# Mutating a minibinder against wheat peroxisome biogenesis protein 22

The target is peroxisome biogenesis protein 22 from Triticum, or possibly one domain of it.

Target sequence: MWEELFQVTCRLLGVILEETTPEELQNHVTVKPSVLEVLLEIAKICDVYLMEHVLDDESEEKVLSALSEAGLFTSGGLVREKVLFCSTEIGRTSFVRQLEPDWHIDSSPEIVHQLSVRLKRAVAW

Starting binder, the first template: EEREEISEELLKIFKEYIDEVYIFYEEDDGDALDEIRKIVEEYGEYELFAILPRGRIIYLLIKER

A model of the two together, with the target as the first chain:
């Protein structure tokens, strides 16, 4: 029965990518190979979505190209369609609330704190 | 039950990479963030993975550089 997979959402900036700001993604995208390997292991047992705030279509294309070149899409557990992009940080956290994942992985404890309050209230109501 | 087992397996996967794990419980007054900030101040260069499972728990995973 495959309709109840454990879902993981994961931010790109500062987690899988060395870059920490959307502005940097306009110029370069650097994948952390050791973190990518961790993510690929997680994707073997979980339904994984990646998400990031980007400033333009060129940045989105650079990110997808860098992830592909690093080997993210080779295992079959992660596909391009599961990499979600948005134009604001609020859009990124909105993806998390809509998906209601079992785990969210972020580089910012402030964001995780904010999500813990919102997710708790949404679940309780 | 099955979800708790998967969470434990995910932590095992991360432990192959990371150096330190901290667990925080979010209370109604929201003090976890201040405690997290104090812990992080003790590290020089690091990578941080802030993980929100369902519930009132935050995992803070740190890889020192």
């Amino acid at each position: 029965m495959w309709e109840e997979l454990f879902q993981v959402t994961c931010r790109l900036l500062g987690v899988i990518l060395e870059e920490t700001t959307p502005e940097e993604l306009q110029n370069h995208v650097t994948v952390k190979p050791s973190v990518l390997e961790v993510l690929l292991e997680i994707a073997k047992i979980c339904d994984v979505y990646l998400m990031e705030h980007v400033l333009d279509d060129e940045s989105e294309e650079k990110v997808l190209s860098a992830l592909s070149e690093a080997g993210l899409f080779t295992s079959g557990g992660l596909v391009r369609e599961k990499v979600l992009f948005c134009s604001t940080e609020i859009g990124r956290t909105s993806f998390v609330r809509q998906l209601e994942p079992d785990w969210h992985i972020d580089s910012s404890p402030e964001i995780v704190h904010q999500l813990s309050v919102r997710l708790k209230r949404a679940v309780a109501w | 039950e099955e979800r708790e087992e998967i969470s434990e397996e995910l932590l095992k996967i991360f432990k192959e990479y990371i150096d330190e794990v901290y667990i925080f419980y979010e209370e109604d007054d929201g003090d976890a963030l201040d405690e997290i900030r104090k812990i992080v101040e003790e590290y020089g260069e690091y990578e941080l993975f802030a993980i929100l499972p369902r519930g009132r728990i935050i995992y803070l995973l740190i890889k020192e550089r």

All structures and binding outcomes here are computed predictions, not experimental measurements.

## 1. Arg3Lys and Asp29Phe

Arg3Lys and Asp29Phe in the binder are predicted to strengthen binding. In helix 1, Lys3 keeps arginine's packing on target Phe6 and its salt bridge to Asp102, and adds a bridge to Glu4. In helix 2, Asp29 has no lasting contact, whereas Phe29 rests against target Pro109 and His113. Either the extra charge pair or the new ring packing could account for the gain. Both mutations enter the template.

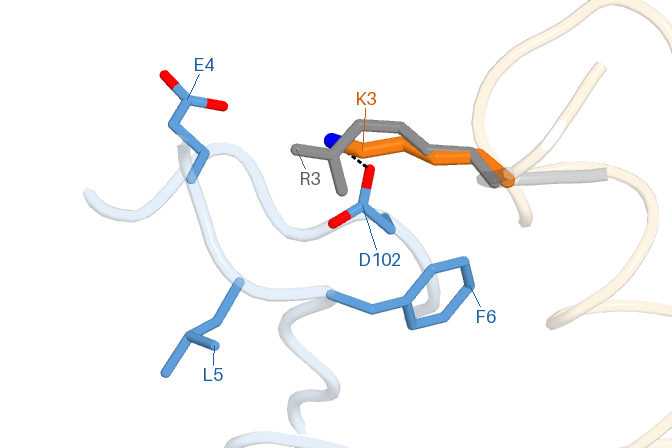
Arg3Lys, with the old side chain gray, the new one orange, and target Glu4, Phe6 and Asp102 blue. Dashes in these pictures mark polar contacts in a single prediction; the text follows the consensus of the predictions, so the two can differ.

## 2. Phe14Val

The binder receives Phe14Val, and the predicted outcome is a steep decline in binding. From helix 1, Phe14 packs against target Val38, Ile42, Trp103 and Ile105. Valine only grazes the first three, and binder Ile13 also loses contact with target Val38 and Ile42. This hydrophobic patch seems to need more bulk and reach than valine offers. The template keeps Phe14.

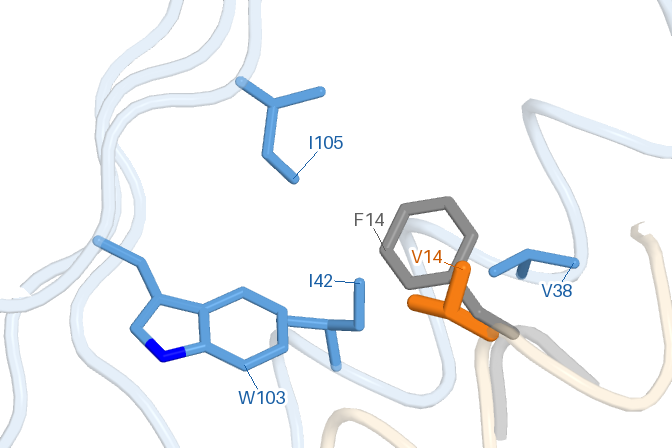
Phe14Val beside target Val38, Ile42, Trp103 and Ile105.

## 3. Phe14Met and Ile36Ser

This variant pairs Phe14Met with Ile36Ser. Predicted outcome: a large loss of affinity. No reliable bound arrangement emerges, so the new contacts are unknown. Methionine replaces the rigid ring at position 14 with a flexible chain, while serine removes a helix 2 hydrophobic group that lies against target Pro109. Either could be costly, and neither is kept.

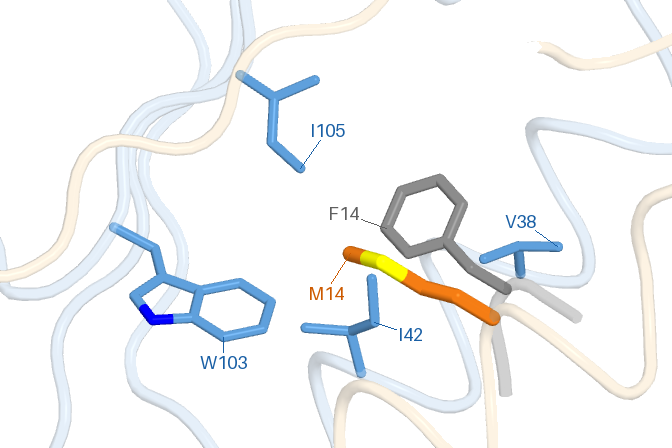
Phe14Met with target Val38, Ile42, Trp103 and Ile105.

## 4. Leu52Asn

Under Leu52Asn, predicted binding is worse. In strand 2, Leu52 forms a backbone hydrogen bond with target His104 and lays its side chain on Val112, Leu115 and Ser116. Asn52 does neither, merely brushing target Asp102 and Trp103. A polar amide probably suits leucine's largely nonpolar site poorly. The template is unchanged.

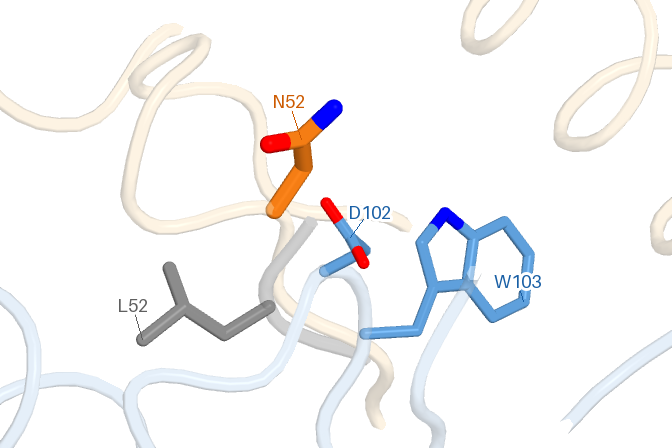
Leu52Asn near target Asp102 and Trp103, with the old binder superimposed on the new pose.

## 5. Leu33Phe and Arg54Glu

Leu33Phe with Arg54Glu: modelled binding deteriorates sharply versus the template. Leu33 in helix 2 touches target Pro109, but Phe33 finds no stable partner. In the loop after strand 2, Glu54 retains the backbone hydrogen bond to target Asp102, yet replaces arginine's salt bridge with two neighbouring negative charges. Repulsion and lost packing may both contribute. Both mutations are dropped.

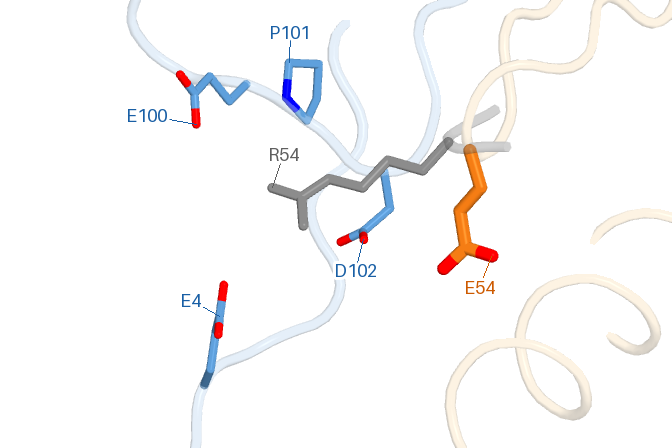
Arg54Glu near target Glu4, Glu100, Pro101 and Asp102.

## 6. Leu52Val

In the modelled complex, the Leu52Val variant binds far less favorably than the template. Valine preserves the backbone bond to target His104 and the contact with Val112, but misses Leu115 and Ser116. Being hydrophobic is apparently not enough without leucine's length. The contacts do not explain why valine fares worse than asparagine. Leu52 stays.

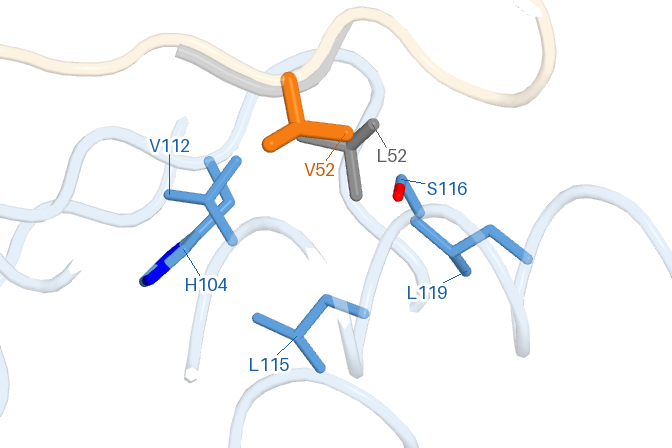
Leu52Val with target His104, Val112, Leu115 and Ser116.

## 7. Ala50Pro

Ala50Pro in the binder is predicted to weaken binding greatly. Ala50, in strand 2, touches target Val112 and hydrogen bonds backbone to backbone with Asp106. The variant cannot be placed on the target with confidence. Proline lacks an amide hydrogen and restricts the backbone, so it likely disrupts this strand pairing. The template retains alanine.

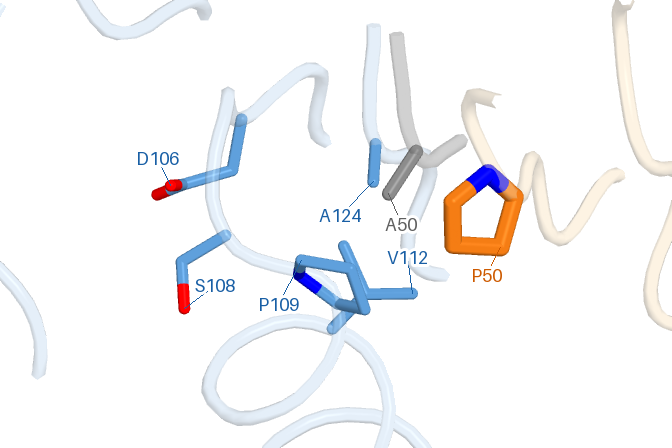
Ala50Pro beside target Asp106, Pro109 and Val112.

## 8. Leu48Gln and Leu52Pro

Two mutations are made, Leu48Gln and Leu52Pro, and the computed outcome is a severe decline in binding. The variant has no dependable pose. In the template's strand 2, Leu48 contacts target Pro109 and Leu52 pairs with target His104. Glutamine makes the first position polar and proline may distort the strand at the second, but their effects cannot be separated. Neither is carried forward.

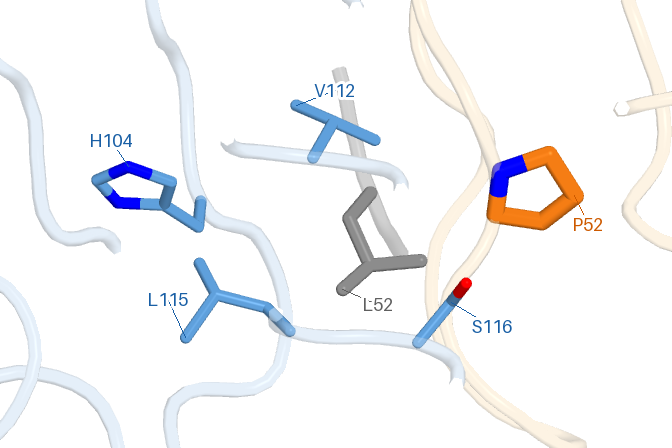
Leu52Pro, overlaid on the earlier design's pose, with target His104, Val112, Leu115 and Ser116.

## 9. Pro53Ala

For Pro53Ala, the predicted outcome is a gain of affinity. At the end of strand 2, alanine packs against target Trp103, as proline does. Elsewhere, binder Tyr17 trades target Ser34 and Val35 for Glu37 and Glu41, hydrogen bonding to the latter, while binder Phe14 loses touch with Trp103. Removing proline may let the strand relax, though the contacts give no clear cause. Ala53 joins the template.

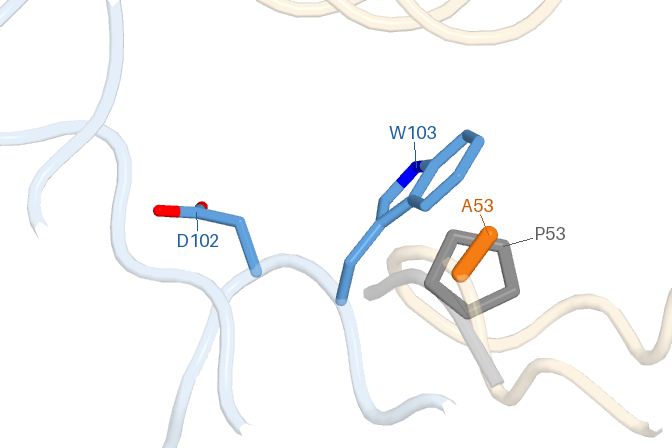
Pro53Ala next to target Asp102 and Trp103.

## 10. Phe49Arg and Ile57Gln

With Phe49Arg and Ile57Gln, binding is expected to be much worse. In the template, Phe49 of strand 2 covers target Val15 and Val35, and Ile57 of strand 3 meets target Val112, His113 and Ser116. The variant's placement is uncertain. Burying a charged or polar group at these sites would plausibly cost favorable interactions with water. The template stands.

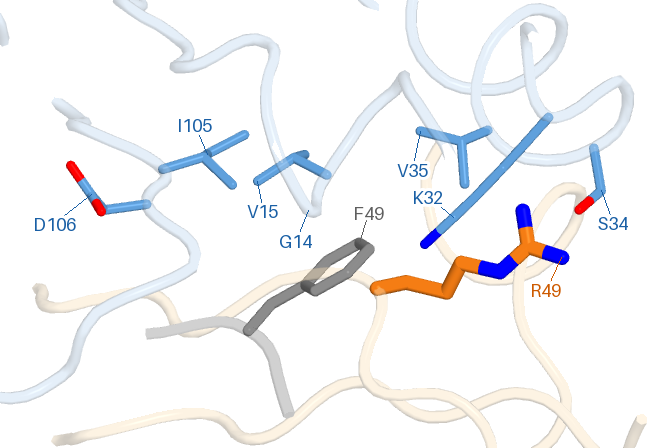
Phe49Arg, overlaid on the earlier design's pose, near target Val15, Lys32 and Val35.

## 11. Phe14Asp and Glu47Arg

Phe14Asp with Glu47Arg: predicted binding falls far below the template's. No convincing complex results, leaving only the old contacts as a guide. Aspartate would bring a charge to Phe14's hydrophobic site. Glu47, in strand 2, forms a salt bridge with target Lys32 that arginine cannot make, although the swap would remove a like-charge pairing with target Glu18. Both mutations are discarded.

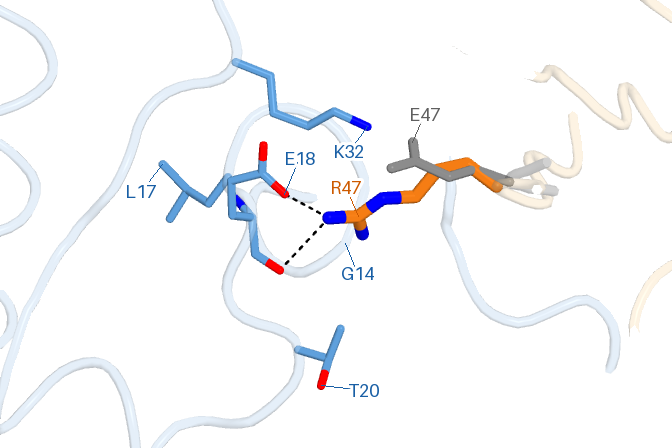
Glu47Arg with target Glu18, Thr20 and Lys32.

## 12. Leu10Met and Phe49Tyr

In the computed complex, the variant with Leu10Met and Phe49Tyr binds much less favorably than the template. Leu10 in helix 1 contacts target Phe6, Ile42, Ile45, Cys46 and Trp103, and methionine loses Phe6 and Ile45. Tyr49 keeps target Val15 and gains a hydrogen bond to Lys32, but gives up Val35. The new bond apparently cannot offset poorer packing across the two sites. Neither mutation is adopted.

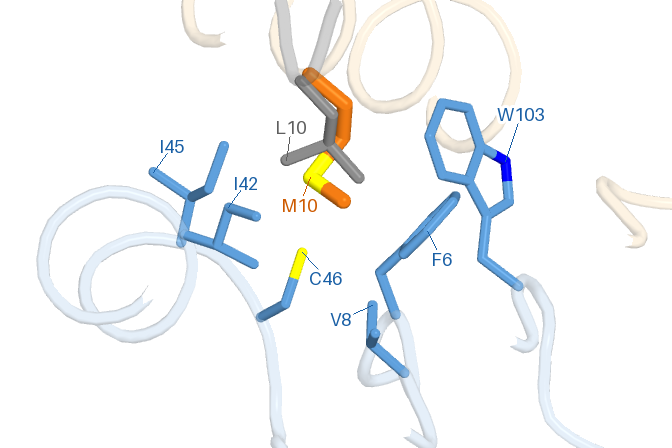
Leu10Met among target Phe6, Ile42, Ile45, Cys46 and Trp103.

## 13. Glu2Met and Phe49Lys

Glu2Met and Phe49Lys in the binder greatly weaken predicted binding. Glu2, near the N-terminus, has no persistent target contact, while Phe49 sits on target Val15 and Val35. A charge facing those valines is the likelier cause, but the variant gives no trustworthy pose and does not isolate either mutation. The template remains as it is.

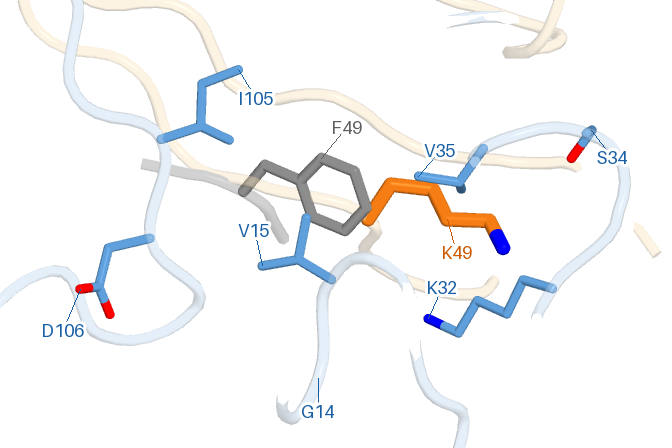
Phe49Lys, overlaid on the earlier design's pose, near target Val15, Lys32 and Val35.

## 14. Glu1Met and Lys15Arg

The binder takes Glu1Met and Lys15Arg, and the predicted outcome is an improvement in binding. Neither the terminal residue nor position 15 in helix 1 steadily touches the target, before or after. Binder Phe14 regains target Trp103, and binder Tyr17 returns to target Ser34 and Val35, losing its hydrogen bond to Glu41. These indirect shifts leave the gain unexplained. Both mutations pass into the template.

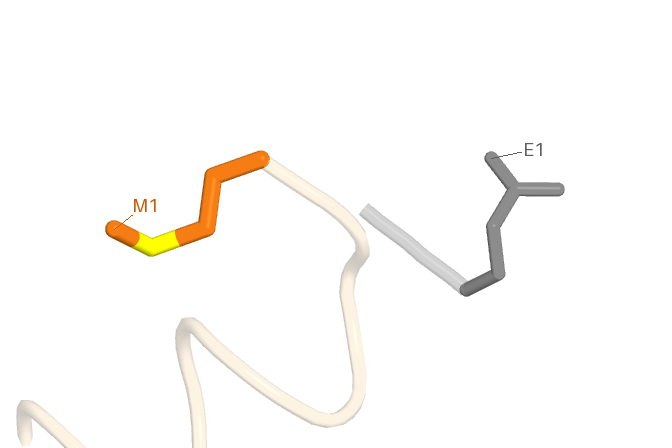
Glu1Met, with the old binder superimposed on the new pose and no target residue close enough to draw.

## 15. Leu10Met

This variant carries Leu10Met alone. Predicted outcome: a large loss of affinity. Methionine keeps most of leucine's partners but exchanges target Ile45 for Val8, and binder Arg54 loses its salt bridge to target Asp102. The mutation is therefore unfavorable even without Phe49Tyr, suggesting that the pocket prefers leucine's branched shape. Leu10 is retained.

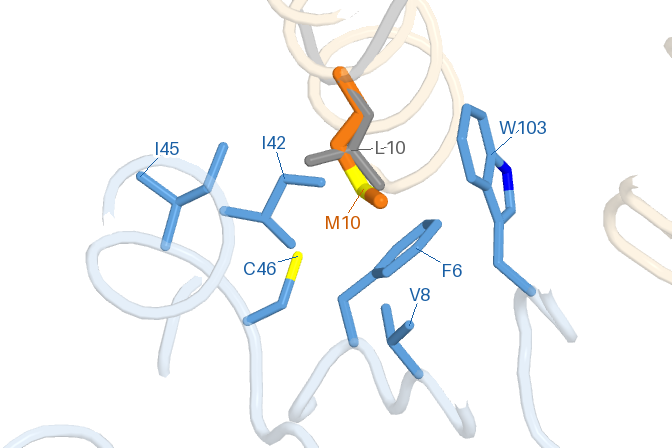
Leu10Met with target Phe6, Val8, Ile42, Ile45, Cys46 and Trp103.

## 16. Leu33Asn and Leu60Ile

Under Leu33Asn and Leu60Ile, modelled binding is worse. Leu33 spans target Pro109, Glu110 and His113, whereas asparagine holds only His113. In strand 3, Ile60 packs against target Pro109, which Leu60 only skims. That added contact seems insufficient to repay the packing lost from helix 2. Neither mutation is kept.

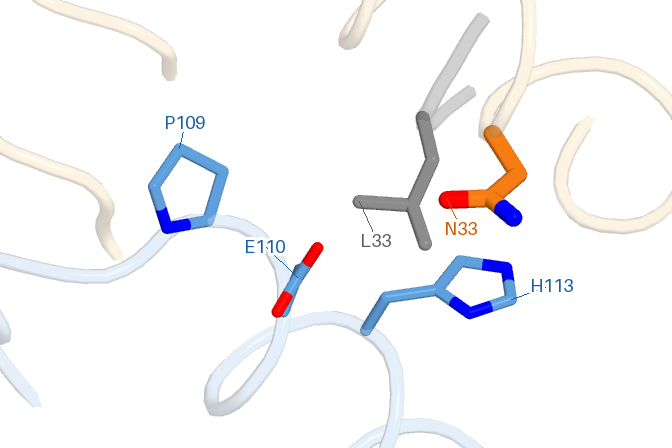
Leu33Asn beside target Pro109, Glu110 and His113.

## The final design

Variant 14 is the best overall, carrying Glu1Met, Arg3Lys, Lys15Arg, Asp29Phe and Pro53Ala. It is predicted to bind far better than the starting binder, with a confidently modelled interface.

Final sequence: MEKEEISEELLKIFREYIDEVYIFYEEDFGDALDEIRKIVEEYGEYELFAILARGRIIYLLIKER

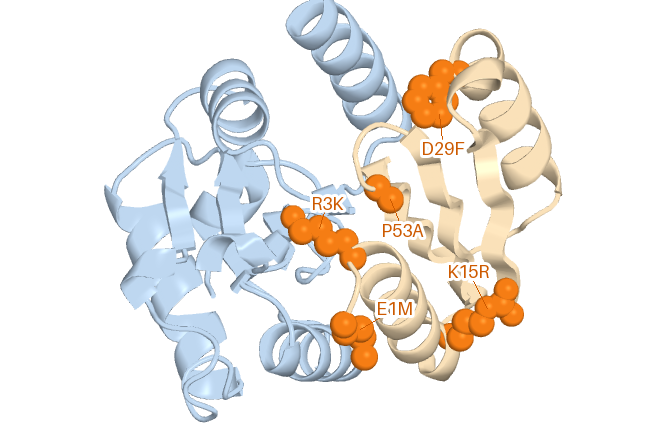
The final complex, with the target pale blue, the binder pale orange, and side chains that differ from the start as orange spheres.

## What the target wants from a binder

The predictions favor a binder strand paired with the backbone of target His104 and Asp106, flanked by closely fitted hydrophobic side chains. On that strand they favor Phe49 against target Val15 and Val35, alanine at 50, and a leucine at 52 that reaches target Leu115 and Ser116. Alanine is preferred to proline at both 50 and 53.

On binder helix 1, they favor branched Leu10 and bulky aromatic Phe14 against the patch around target Ile42 and Trp103. Even hydrophobic replacements, namely methionine at 10 and valine at 14 or 52, carry large predicted costs.

Around this core the evidence comes from paired mutations and is less certain. It favors binder Leu33 and Phe29 along the target helix bearing His113, and positive residues at binder positions 3 and 54 near target Asp102. The predictions argue against proline in the pairing strand, shortened or polar side chains at the hydrophobic sites, and a negative charge facing target Asp102.